Antibody variants against dynein light chain roadblock

The target is the eukaryotic dynein light chain roadblock: MTAVNEVEEAVKRINSHKGVLGVLIINNEGIPIKTTLENAETVQHAALITHFARKARAVVTALDPTNELTFLRVRSKSHEIMIAPDKDYTLVVLQNPA

The starting binder is an antibody Fv: VH: QVQLQESGPGLVKPSETLSLTCTVSGFSVSTRPLHWVRQAPGKGLEWLGVIWNNGEAEYNTPFTSRLTISVDTSKNQFSLKLSSVTAADTAVYYCARITLDGTLHWGQGTLVTVSS VL: EIVLTQSPDFQSVTPKEKVTITCRASQSVESRLHWYQQKPDQSPKLLIKQADTLESGIPSRFSGSGSGTDFTLTINSLEAEDAATYYCQQSYSDLWTFGQGTKLEIK

Predicted complex (target, then binder):
Amino acid sequence: MTAVNEVEEAVKRINSHKGVLGVLIINNEGIPIKTTLENAETVQHAALITHFARKARAVVTALDPTNELTFLRVRSKSHEIMIAPDKDYTLVVLQNPA
Amino acid sequence: QVQLQESGPGLVKPSETLSLTCTVSGFSVSTRPLHWVRQAPGKGLEWLGVIWNNGEAEYNTPFTSRLTISVDTSKNQFSLKLSSVTAADTAVYYCARITLDGTLHWGQGTLVTVSS
Amino acid sequence: EIVLTQSPDFQSVTPKEKVTITCRASQSVESRLHWYQQKPDQSPKLLIKQADTLESGIPSRFSGSGSGTDFTLTINSLEAEDAATYYCQQSYSDLWTFGQGTKLEIK
Repeated sequence: MTAVNEVEEAVKRINSHKGVLGVLIINNEGIPIKTTLENAETVQHAALITHFARKARAVVTALDPTNELTFLRVRSKSHEIMIAPDKDYTLVVLQNPA
Repeated sequence: QVQLQESGPGLVKPSETLSLTCTVSGFSVSTRPLHWVRQAPGKGLEWLGVIWNNGEAEYNTPFTSRLTISVDTSKNQFSLKLSSVTAADTAVYYCARITLDGTLHWGQGTLVTVSS
Repeated sequence: EIVLTQSPDFQSVTPKEKVTITCRASQSVESRLHWYQQKPDQSPKLLIKQADTLESGIPSRFSGSGSGTDFTLTINSLEAEDAATYYCQQSYSDLWTFGQGTKLEIK
């Protein structure tokens, strides 16, 4: 119950920013918990971002075992993907970079 | 499949409020920003505004005092209201869904004529 | 406000010729510039996204190029069905703008 409320509040807070194109929350196993994306987009983003974030975490930890990944931002030609790991969930936001 | 359909009265009297709805199927209105664009007969495309996922709207500068864009999540609908209309507001009105590439998928459009 | 200026406003063209349409932005929009085709009594149809990327289902005779402020749409062997009005649109700013349009007619 508290964890579900925290996810819903996080989505609400993120959606309060202009330029947001979509929000995706995935669990530690890469399964979508909450999404504003279409079904095919959700499946593709969840799978790819889970693997990407695991690699990014591995890099951060390999360079300094006492460190941890807290935030990842990927900007492409069309938009930006923000990835914020939390202990139980990973928040993914698609947005305009401007 | 995603579909957007504009609807409303085809005729509006001068000085009254033009009111349109965009009915959406194939996605939830809360999942992607929606834009309104119009085109006066024989003229170019004119961007009116956007409503973001959070329900906040932004308007093109000439319309900030007259235009309201809103969403009704229970009906899966977007709405446009343009107050104090004149003949210059006669146009085909489109709703359009933003893609992740920043482009628009357009509805069919609905003609609104402002005439006494 | 980012103003998009297209050139030419109008062009009468012969089938199988190469046609070039330009769009100039009043400030850099990077590559966030898109091209639409509109035929009479139809909604606009996306041709080119992100300056140079052909939309799925669009014939390969259409191409786009440019970045920053100067953009070009090219029709490499005009067909009669390409008679339409063409618009550029920028998505760099949240306040989107369109070019004034370029009308192509068949001679």

The site combines helix residues N15, S16, E41 and H45, strand residues L21 and L94, and loop residues K18, V20, T36 to E38, K77 to H79, N96 and P97. It thus offers hydrophobic side chains alongside both acidic and basic ones. Binder residues are marked heavy-chain or light-chain, and numbering runs sequentially along each chain, without an antibody numbering scheme. Every structure here is modelled, and every verdict on binding is a prediction drawn from the modelled interface, not a measurement. Each step is compared with the incumbent, the best design so far.

Step 1. The starting design has no reliable placement on the target, so its residues have no assignable contacts. What follows from heavy-chain I98M and G102I, both in CDR-H3, together with light-chain R32N in CDR-L1? Result: Predicted affinity increases, and the variant becomes the incumbent. Heavy-chain I102 rests against target L21, while heavy-chain M98 only grazes L21 and light-chain N32 only grazes target K77. Giving a glycine position a hydrophobic side chain beside a leucine is a plausible source of the gain, though the three replacements cannot be separated here.

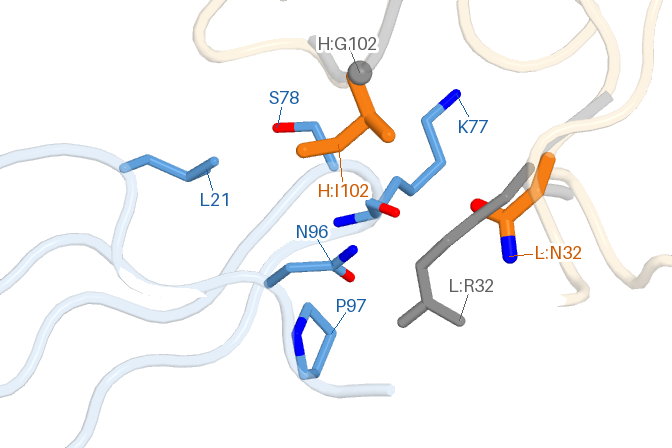
Light-chain R32N and heavy-chain G102I, with old side chains in gray, new ones in orange, and target L21, K77, S78, N96 and P97 in blue. Throughout, dashed lines are the polar contacts of just the one model drawn; the discussion ignores those that don't recur across predictions.

Step 2. Heavy-chain W52 in CDR-H2 lies against target K18 and G19, and heavy-chain M98 just reaches target L21. What happens with heavy-chain W52Y and M98I? Result: This is a better predicted binder, and both replacements are kept. Heavy-chain Y52 still contacts K18, and the restored I98 sits against L21. Heavy-chain N53 now presses on target N15 and hydrogen-bonds to its backbone, while heavy-chain P33 loses its packing with L21. Branched isoleucine may fit the leucine better, or the smaller ring may let CDR-H2 settle closer.

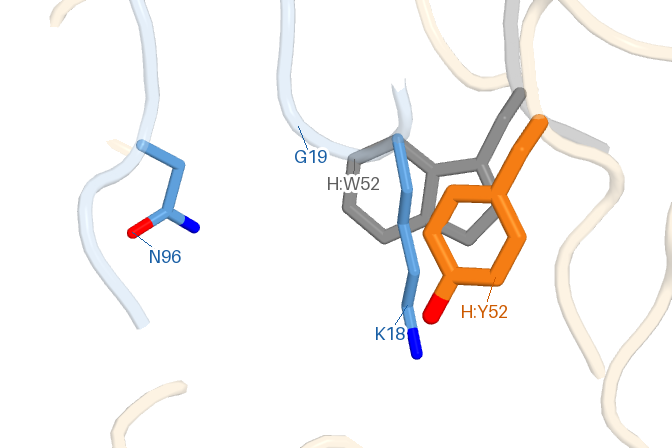
Heavy-chain W52Y beside target K18, G19 and N96.

Step 3. Heavy-chain R32 in CDR-H1 forms a salt bridge with target E41, leans on L21 and hydrogen-bonds to the L21 backbone. Heavy-chain Y52 contacts target K18, and light-chain Y92 in CDR-L3 has no consistent partner. How does the design fare with heavy-chain R32V and Y52D plus light-chain Y92I? Result: Predicted affinity decreases sharply, and the incumbent stays. The variant cannot be placed with confidence. Valine can make neither of the arginine side chain's polar bonds, and aspartate offers no ring for the lysine to lie along, so either loss could be responsible.

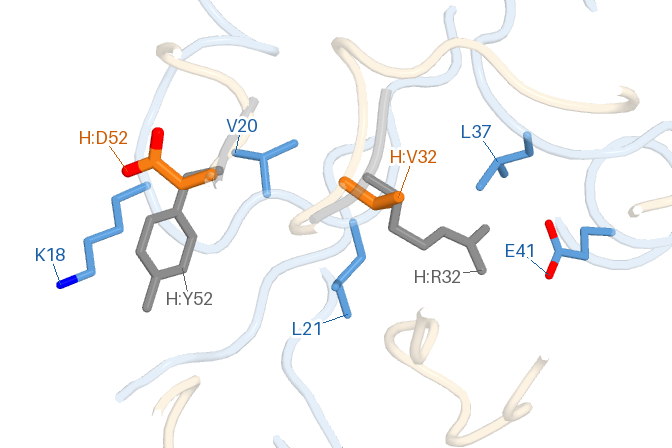
Heavy-chain R32V and Y52D, laid onto the earlier design's pose, with target K18, V20, L21, L37 and E41.

Step 4. Heavy-chain R97 in CDR-H3 pairs with the charge of target E38. Light-chain Q50 in CDR-L2 sits against target K77 and S78, with a backbone hydrogen bond to K77. What do heavy-chain R97Y and light-chain Q50H do? Result: They are predicted to destabilize the complex greatly and are dropped. No dependable binding arrangement remains. Removing the positive charge opposite E38 is a likely cost, although histidine's ring may also fit poorly where flexible glutamine lay.

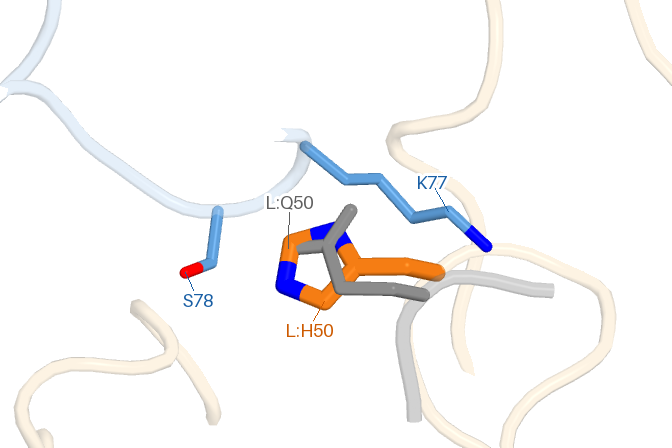
Light-chain Q50H beside target K77 and S78.

Step 5. In CDR-L3, light-chain D94 forms a salt bridge with target K18, while light-chain Y92 makes no lasting contact. What is the effect of light-chain Y92L and D94T? Result: Predicted affinity is essentially unchanged, and the incumbent is retained. The leucine brushes target A98, and the threonine has no regular contact. The lost salt bridge appears dispensable, perhaps because water competes for such charge pairs, unless the leucine compensates.

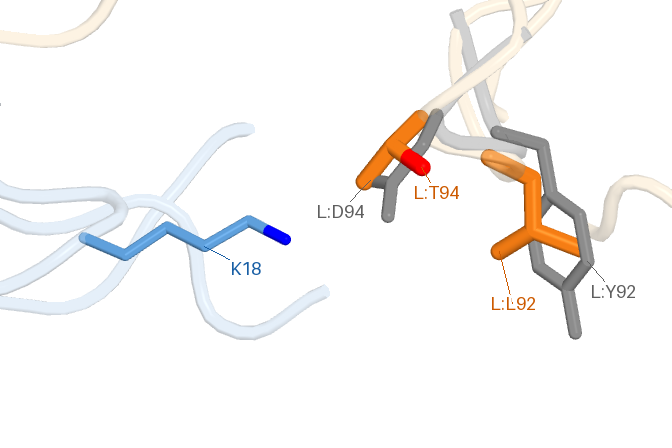
Light-chain D94T and Y92L with target K18.

Step 6. Heavy-chain S30 in CDR-H1 makes a backbone hydrogen bond to target N15, heavy-chain N54 in CDR-H2 rests on target S16, and heavy-chain R97 pairs with target E38. Where do heavy-chain S30H, N54F and R97K lead? Result: The variant is a poorer predicted binder and is set aside. Histidine loses the hydrogen bond and scarcely reaches N15, phenylalanine still rests on S16, and lysine keeps the salt bridge. The missing bond to N15 may explain the decline, but the bulky ring or the shorter basic side chain could contribute.

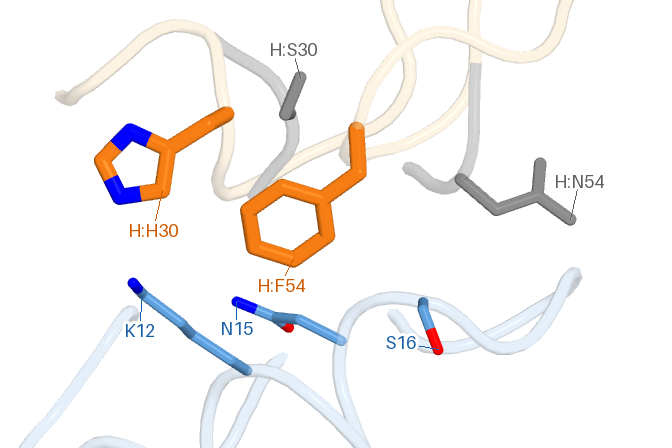
Heavy-chain N54F and S30H near target K12, N15 and S16.

Step 7. Heavy-chain R32 engages target L21 and E41, and light-chain D94 pairs with target K18. What comes of heavy-chain R32E with light-chain D94N? Result: The pair is expected to reduce affinity severely, so the incumbent stands. The model gives no trustworthy placement. Since step 5 tolerates losing the aspartate, suspicion falls on the glutamate, which gives up the arginine's bonds and would bring a negative charge toward E41.

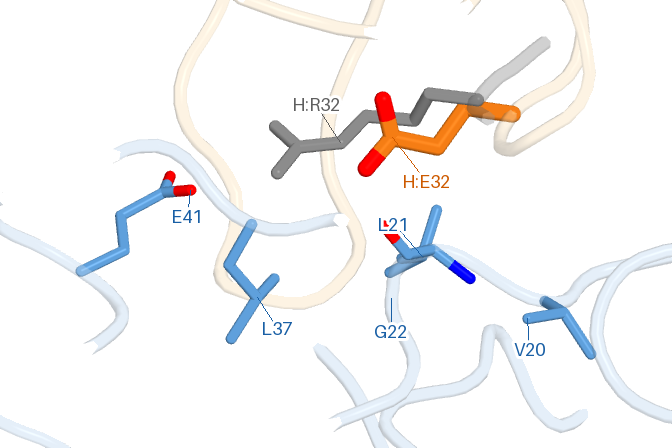
Heavy-chain R32E, laid onto the earlier design's pose, with target V20, L21, G22, L37 and E41.

Step 8. Heavy-chain T31 in CDR-H1 lies against target T36, and light-chain T53 in CDR-L2 lightly touches target K77. How do heavy-chain T31N and light-chain T53E change matters? Result: They are predicted to boost binding, and both pass into the new incumbent. Asparagine keeps the T36 contact and adds a hydrogen bond to target N15, while glutamate forms a salt bridge with K77. Heavy-chain F27 and I102 gain contacts with target E38 and S78 respectively, and heavy-chain R32 stops leaning on target L21. Each replacement supplies a complementary polar partner, so both may help.

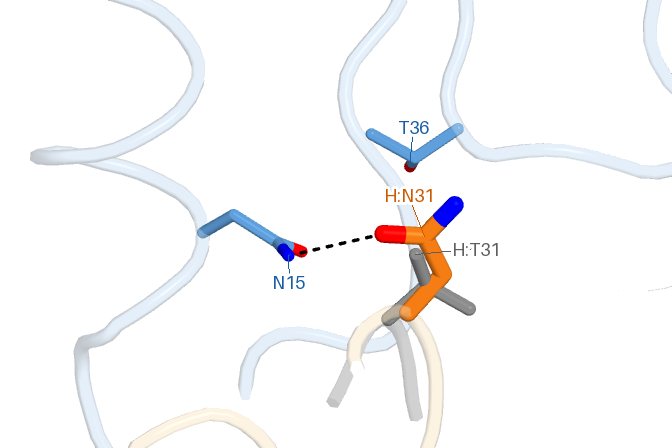
Heavy-chain T31N with target N15 and T36.

Step 9. Heavy-chain R32 retains its bonds to target E41 and the L21 backbone. Heavy-chain N54 rests on target S16 and hydrogen-bonds to its backbone. What should we expect of heavy-chain R32N and N54L? Result: This is a far poorer predicted binder, and it is not kept. Its position on the target is uncertain. Asparagine is polar but probably too short to stand in for arginine, and it lacks the charge, while leucine's side chain cannot hydrogen-bond. Every variant lacking this arginine has fared badly, though always with other replacements present.

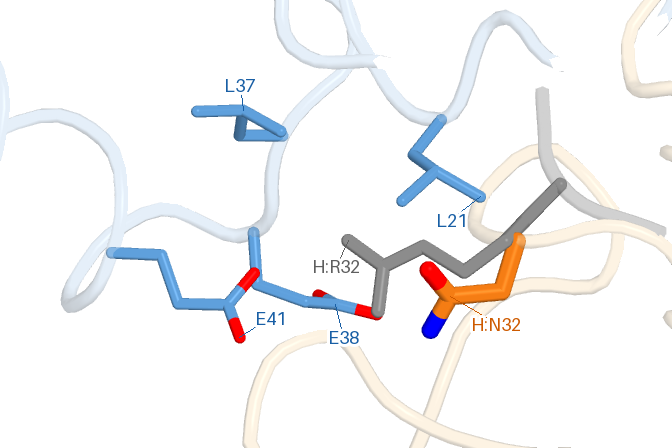
Heavy-chain R32N near target L21, L37, E38 and E41.

Step 10. Heavy-chain Y52 contacts target K18, heavy-chain N54 bonds to the target S16 backbone, and heavy-chain T99 in CDR-H3 has no stable contact. What happens with heavy-chain Y52W, N54D and T99N? Result: Predicted affinity decreases steeply, leaving the incumbent in place. Tryptophan still meets K18, aspartate touches S16 without the hydrogen bond, and the new asparagine finds no partner. A charged aspartate side chain cannot donate a hydrogen bond to a backbone carbonyl, which may matter, but these small contact changes do not explain so large a fall.

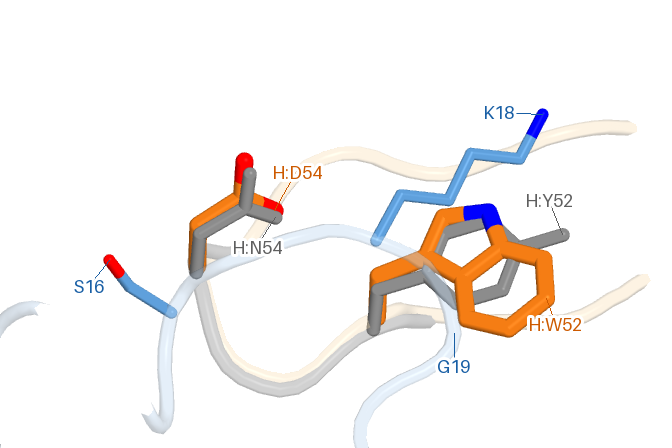
Heavy-chain Y52W and N54D beside target S16, K18 and G19.

Step 11. Heavy-chain F27 in CDR-H1 lies on target E38, heavy-chain E56 in CDR-H2 has no persistent contact, and heavy-chain I102 fits against target L21, S78 and N96. How do heavy-chain F27I, E56K and I102V fare? Result: They are predicted to diminish binding greatly and are discarded. With no reliable model of the complex, the cause is unclear. Two smaller hydrophobic side chains may leave gaps, and the charge reversal could act at a distance.

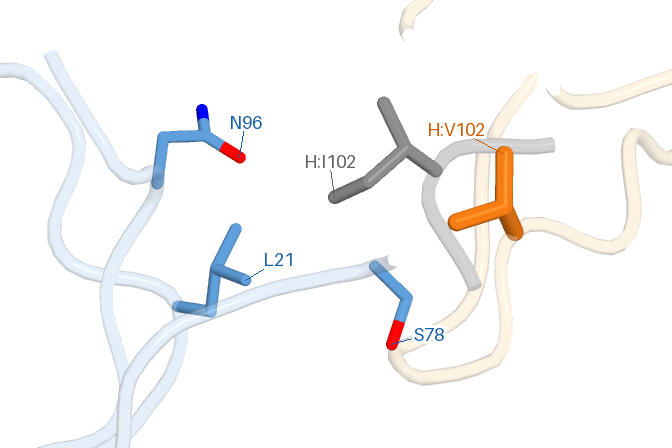
Heavy-chain I102V with target L21, S78 and N96.

Step 12. Heavy-chain P33 in CDR-H1 grazes target V20. Heavy-chain L100 in CDR-H3 nestles among target L21, E41 and L94, with a backbone hydrogen bond to H79, and light-chain E53 pairs with target K77. What is the net effect of heavy-chain P33W and L100S with light-chain E53Q? Result: The combination is expected to reduce affinity greatly, and the incumbent remains. Tryptophan contacts target G19, L21 and N96 and bonds to the V20 backbone. Serine keeps the H79 bond and adds one to E41, while glutamine hardly reaches K77. Heavy-chain R32 and D101 gain bonds to target E38 and S78 respectively, but heavy-chain Y52 and E58 lose target K18, and heavy-chain I102 loses S78. The new contacts apparently cannot repay the lost packing and salt bridges, and the large tryptophan may displace its neighbours.

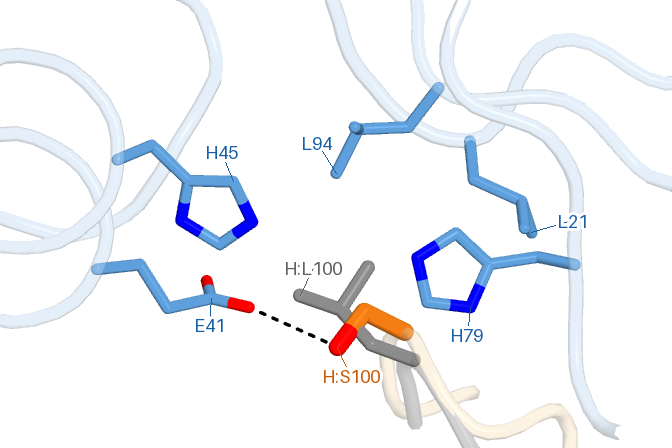
Heavy-chain L100S among target L21, E41, H45, H79 and L94.

Step 13. Heavy-chain Y52 lies along target K18, and heavy-chain I98 sits against target L21. What do heavy-chain Y52F and I98T bring? Result: Predicted binding is about level, and neither replacement is adopted. Phenylalanine keeps the K18 contact, suggesting that the ring matters more than the hydroxyl. Threonine only skims L21, but heavy-chain R32 leans on that leucine again, heavy-chain F27 reaches target L37, and heavy-chain N31 bonds to the target T36 backbone. Heavy-chain N54 loses its bond to target S16. These gains and losses may cancel.

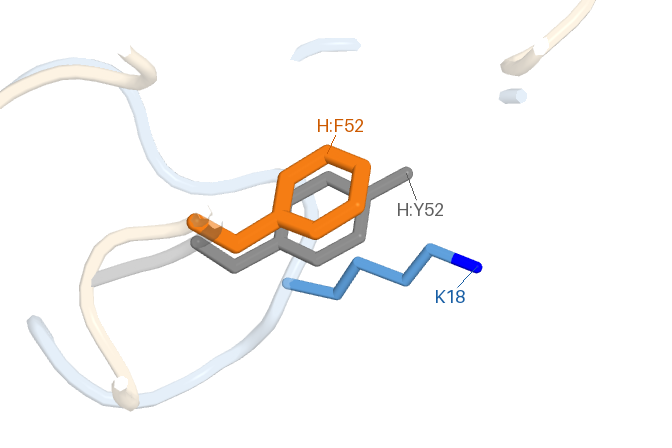
Heavy-chain Y52F beside target K18.

Step 14. Heavy-chain N53 in CDR-H2 presses on target N15 and hydrogen-bonds to it and to the backbones of N15 and V20. Heavy-chain R97 pairs with target E38, and heavy-chain I102 contacts target L21, S78 and N96. What follows from heavy-chain N53S, R97L and I102A? Result: They are predicted to destabilize the complex severely, and none is carried forward. No convincing placement emerges. Serine probably cannot span the same hydrogen bonds, leucine has no charge and alanine covers less surface, so all three are suspects.

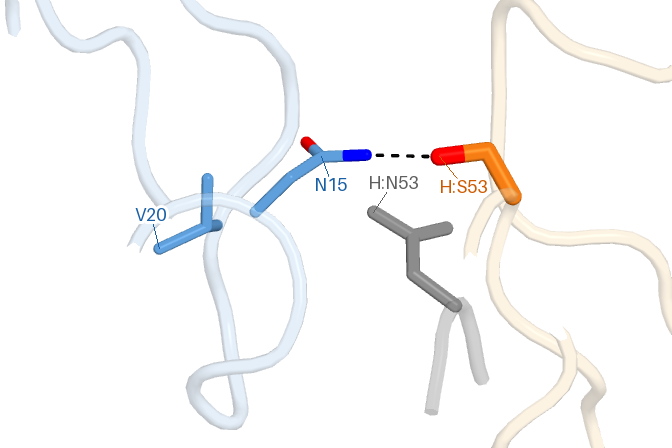
Heavy-chain N53S with target N15 and V20.

Step 15. Light-chain N32 in CDR-L1 makes only glancing contact with target K77. What does light-chain N32R, a return to the starting residue, do alone? Result: It is expected to enhance affinity, and the variant becomes the incumbent. Arginine hydrogen-bonds to the backbones of target K77 and S78 and to N96. Its length and several donor groups likely reach acceptors that asparagine cannot. The gain belongs to this one replacement, which suggests that step 1 improves despite removing this arginine.

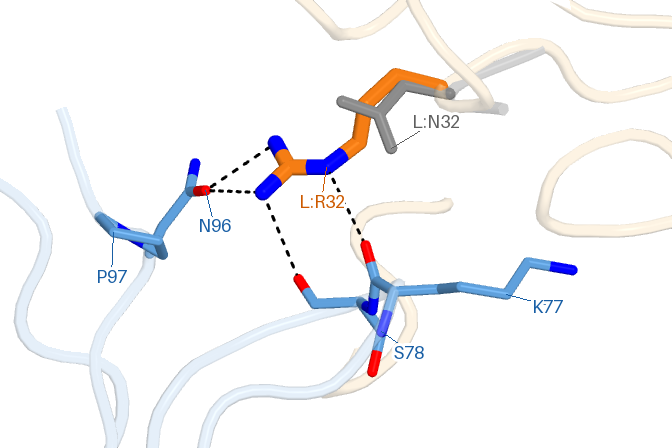
Light-chain N32R beside target K77, S78, N96 and P97.

The step 15 design is the best overall and a far better predicted binder than the start, from which it differs by heavy-chain T31N, W52Y and G102I and light-chain T53E. Its sequence is: VH: QVQLQESGPGLVKPSETLSLTCTVSGFSVSNRPLHWVRQAPGKGLEWLGVIYNNGEAEYNTPFTSRLTISVDTSKNQFSLKLSSVTAADTAVYYCARITLDITLHWGQGTLVTVSS VL: EIVLTQSPDFQSVTPKEKVTITCRASQSVESRLHWYQQKPDQSPKLLIKQADELESGIPSRFSGSGSGTDFTLTINSLEAEDAATYYCQQSYSDLWTFGQGTKLEIK

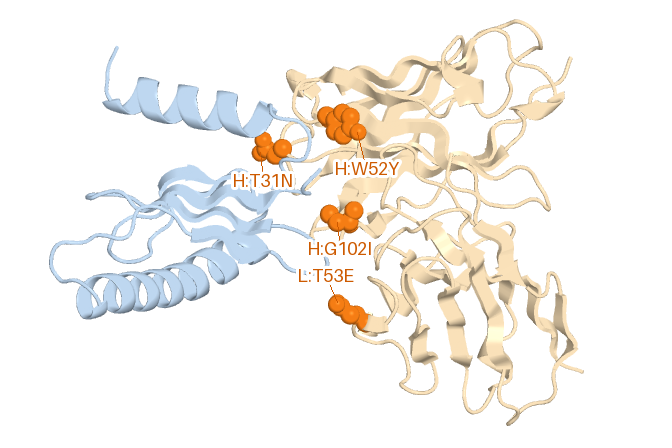
The final complex, with the target in pale blue, the binder in pale orange and side chains that differ from the start as orange spheres.

What, then, does this target want? The predictions favor substantial aliphatic side chains around target L21, supplied by heavy-chain I98, L100 and I102. They favor complementary charges nearby: heavy-chain R32 and R97 opposite target E41 and E38, and light-chain D52 and E53 opposite target K77. They also favor hydrogen-bonding side chains, with heavy-chain N31, N53 and N54 around target N15 and S16 and light-chain R32 at the target K77 and S78 backbone. Against target K18, heavy-chain position 52 appears best served by tyrosine or phenylalanine, while the salt bridge from light-chain D94 seems optional.

The predictions disfavor variants that neutralize or reverse the two heavy-chain arginines, shrink heavy-chain L100 or I102, or replace heavy-chain N53 or N54. Only light-chain R32 is tested alone, so the other preferences remain inferences from grouped replacements.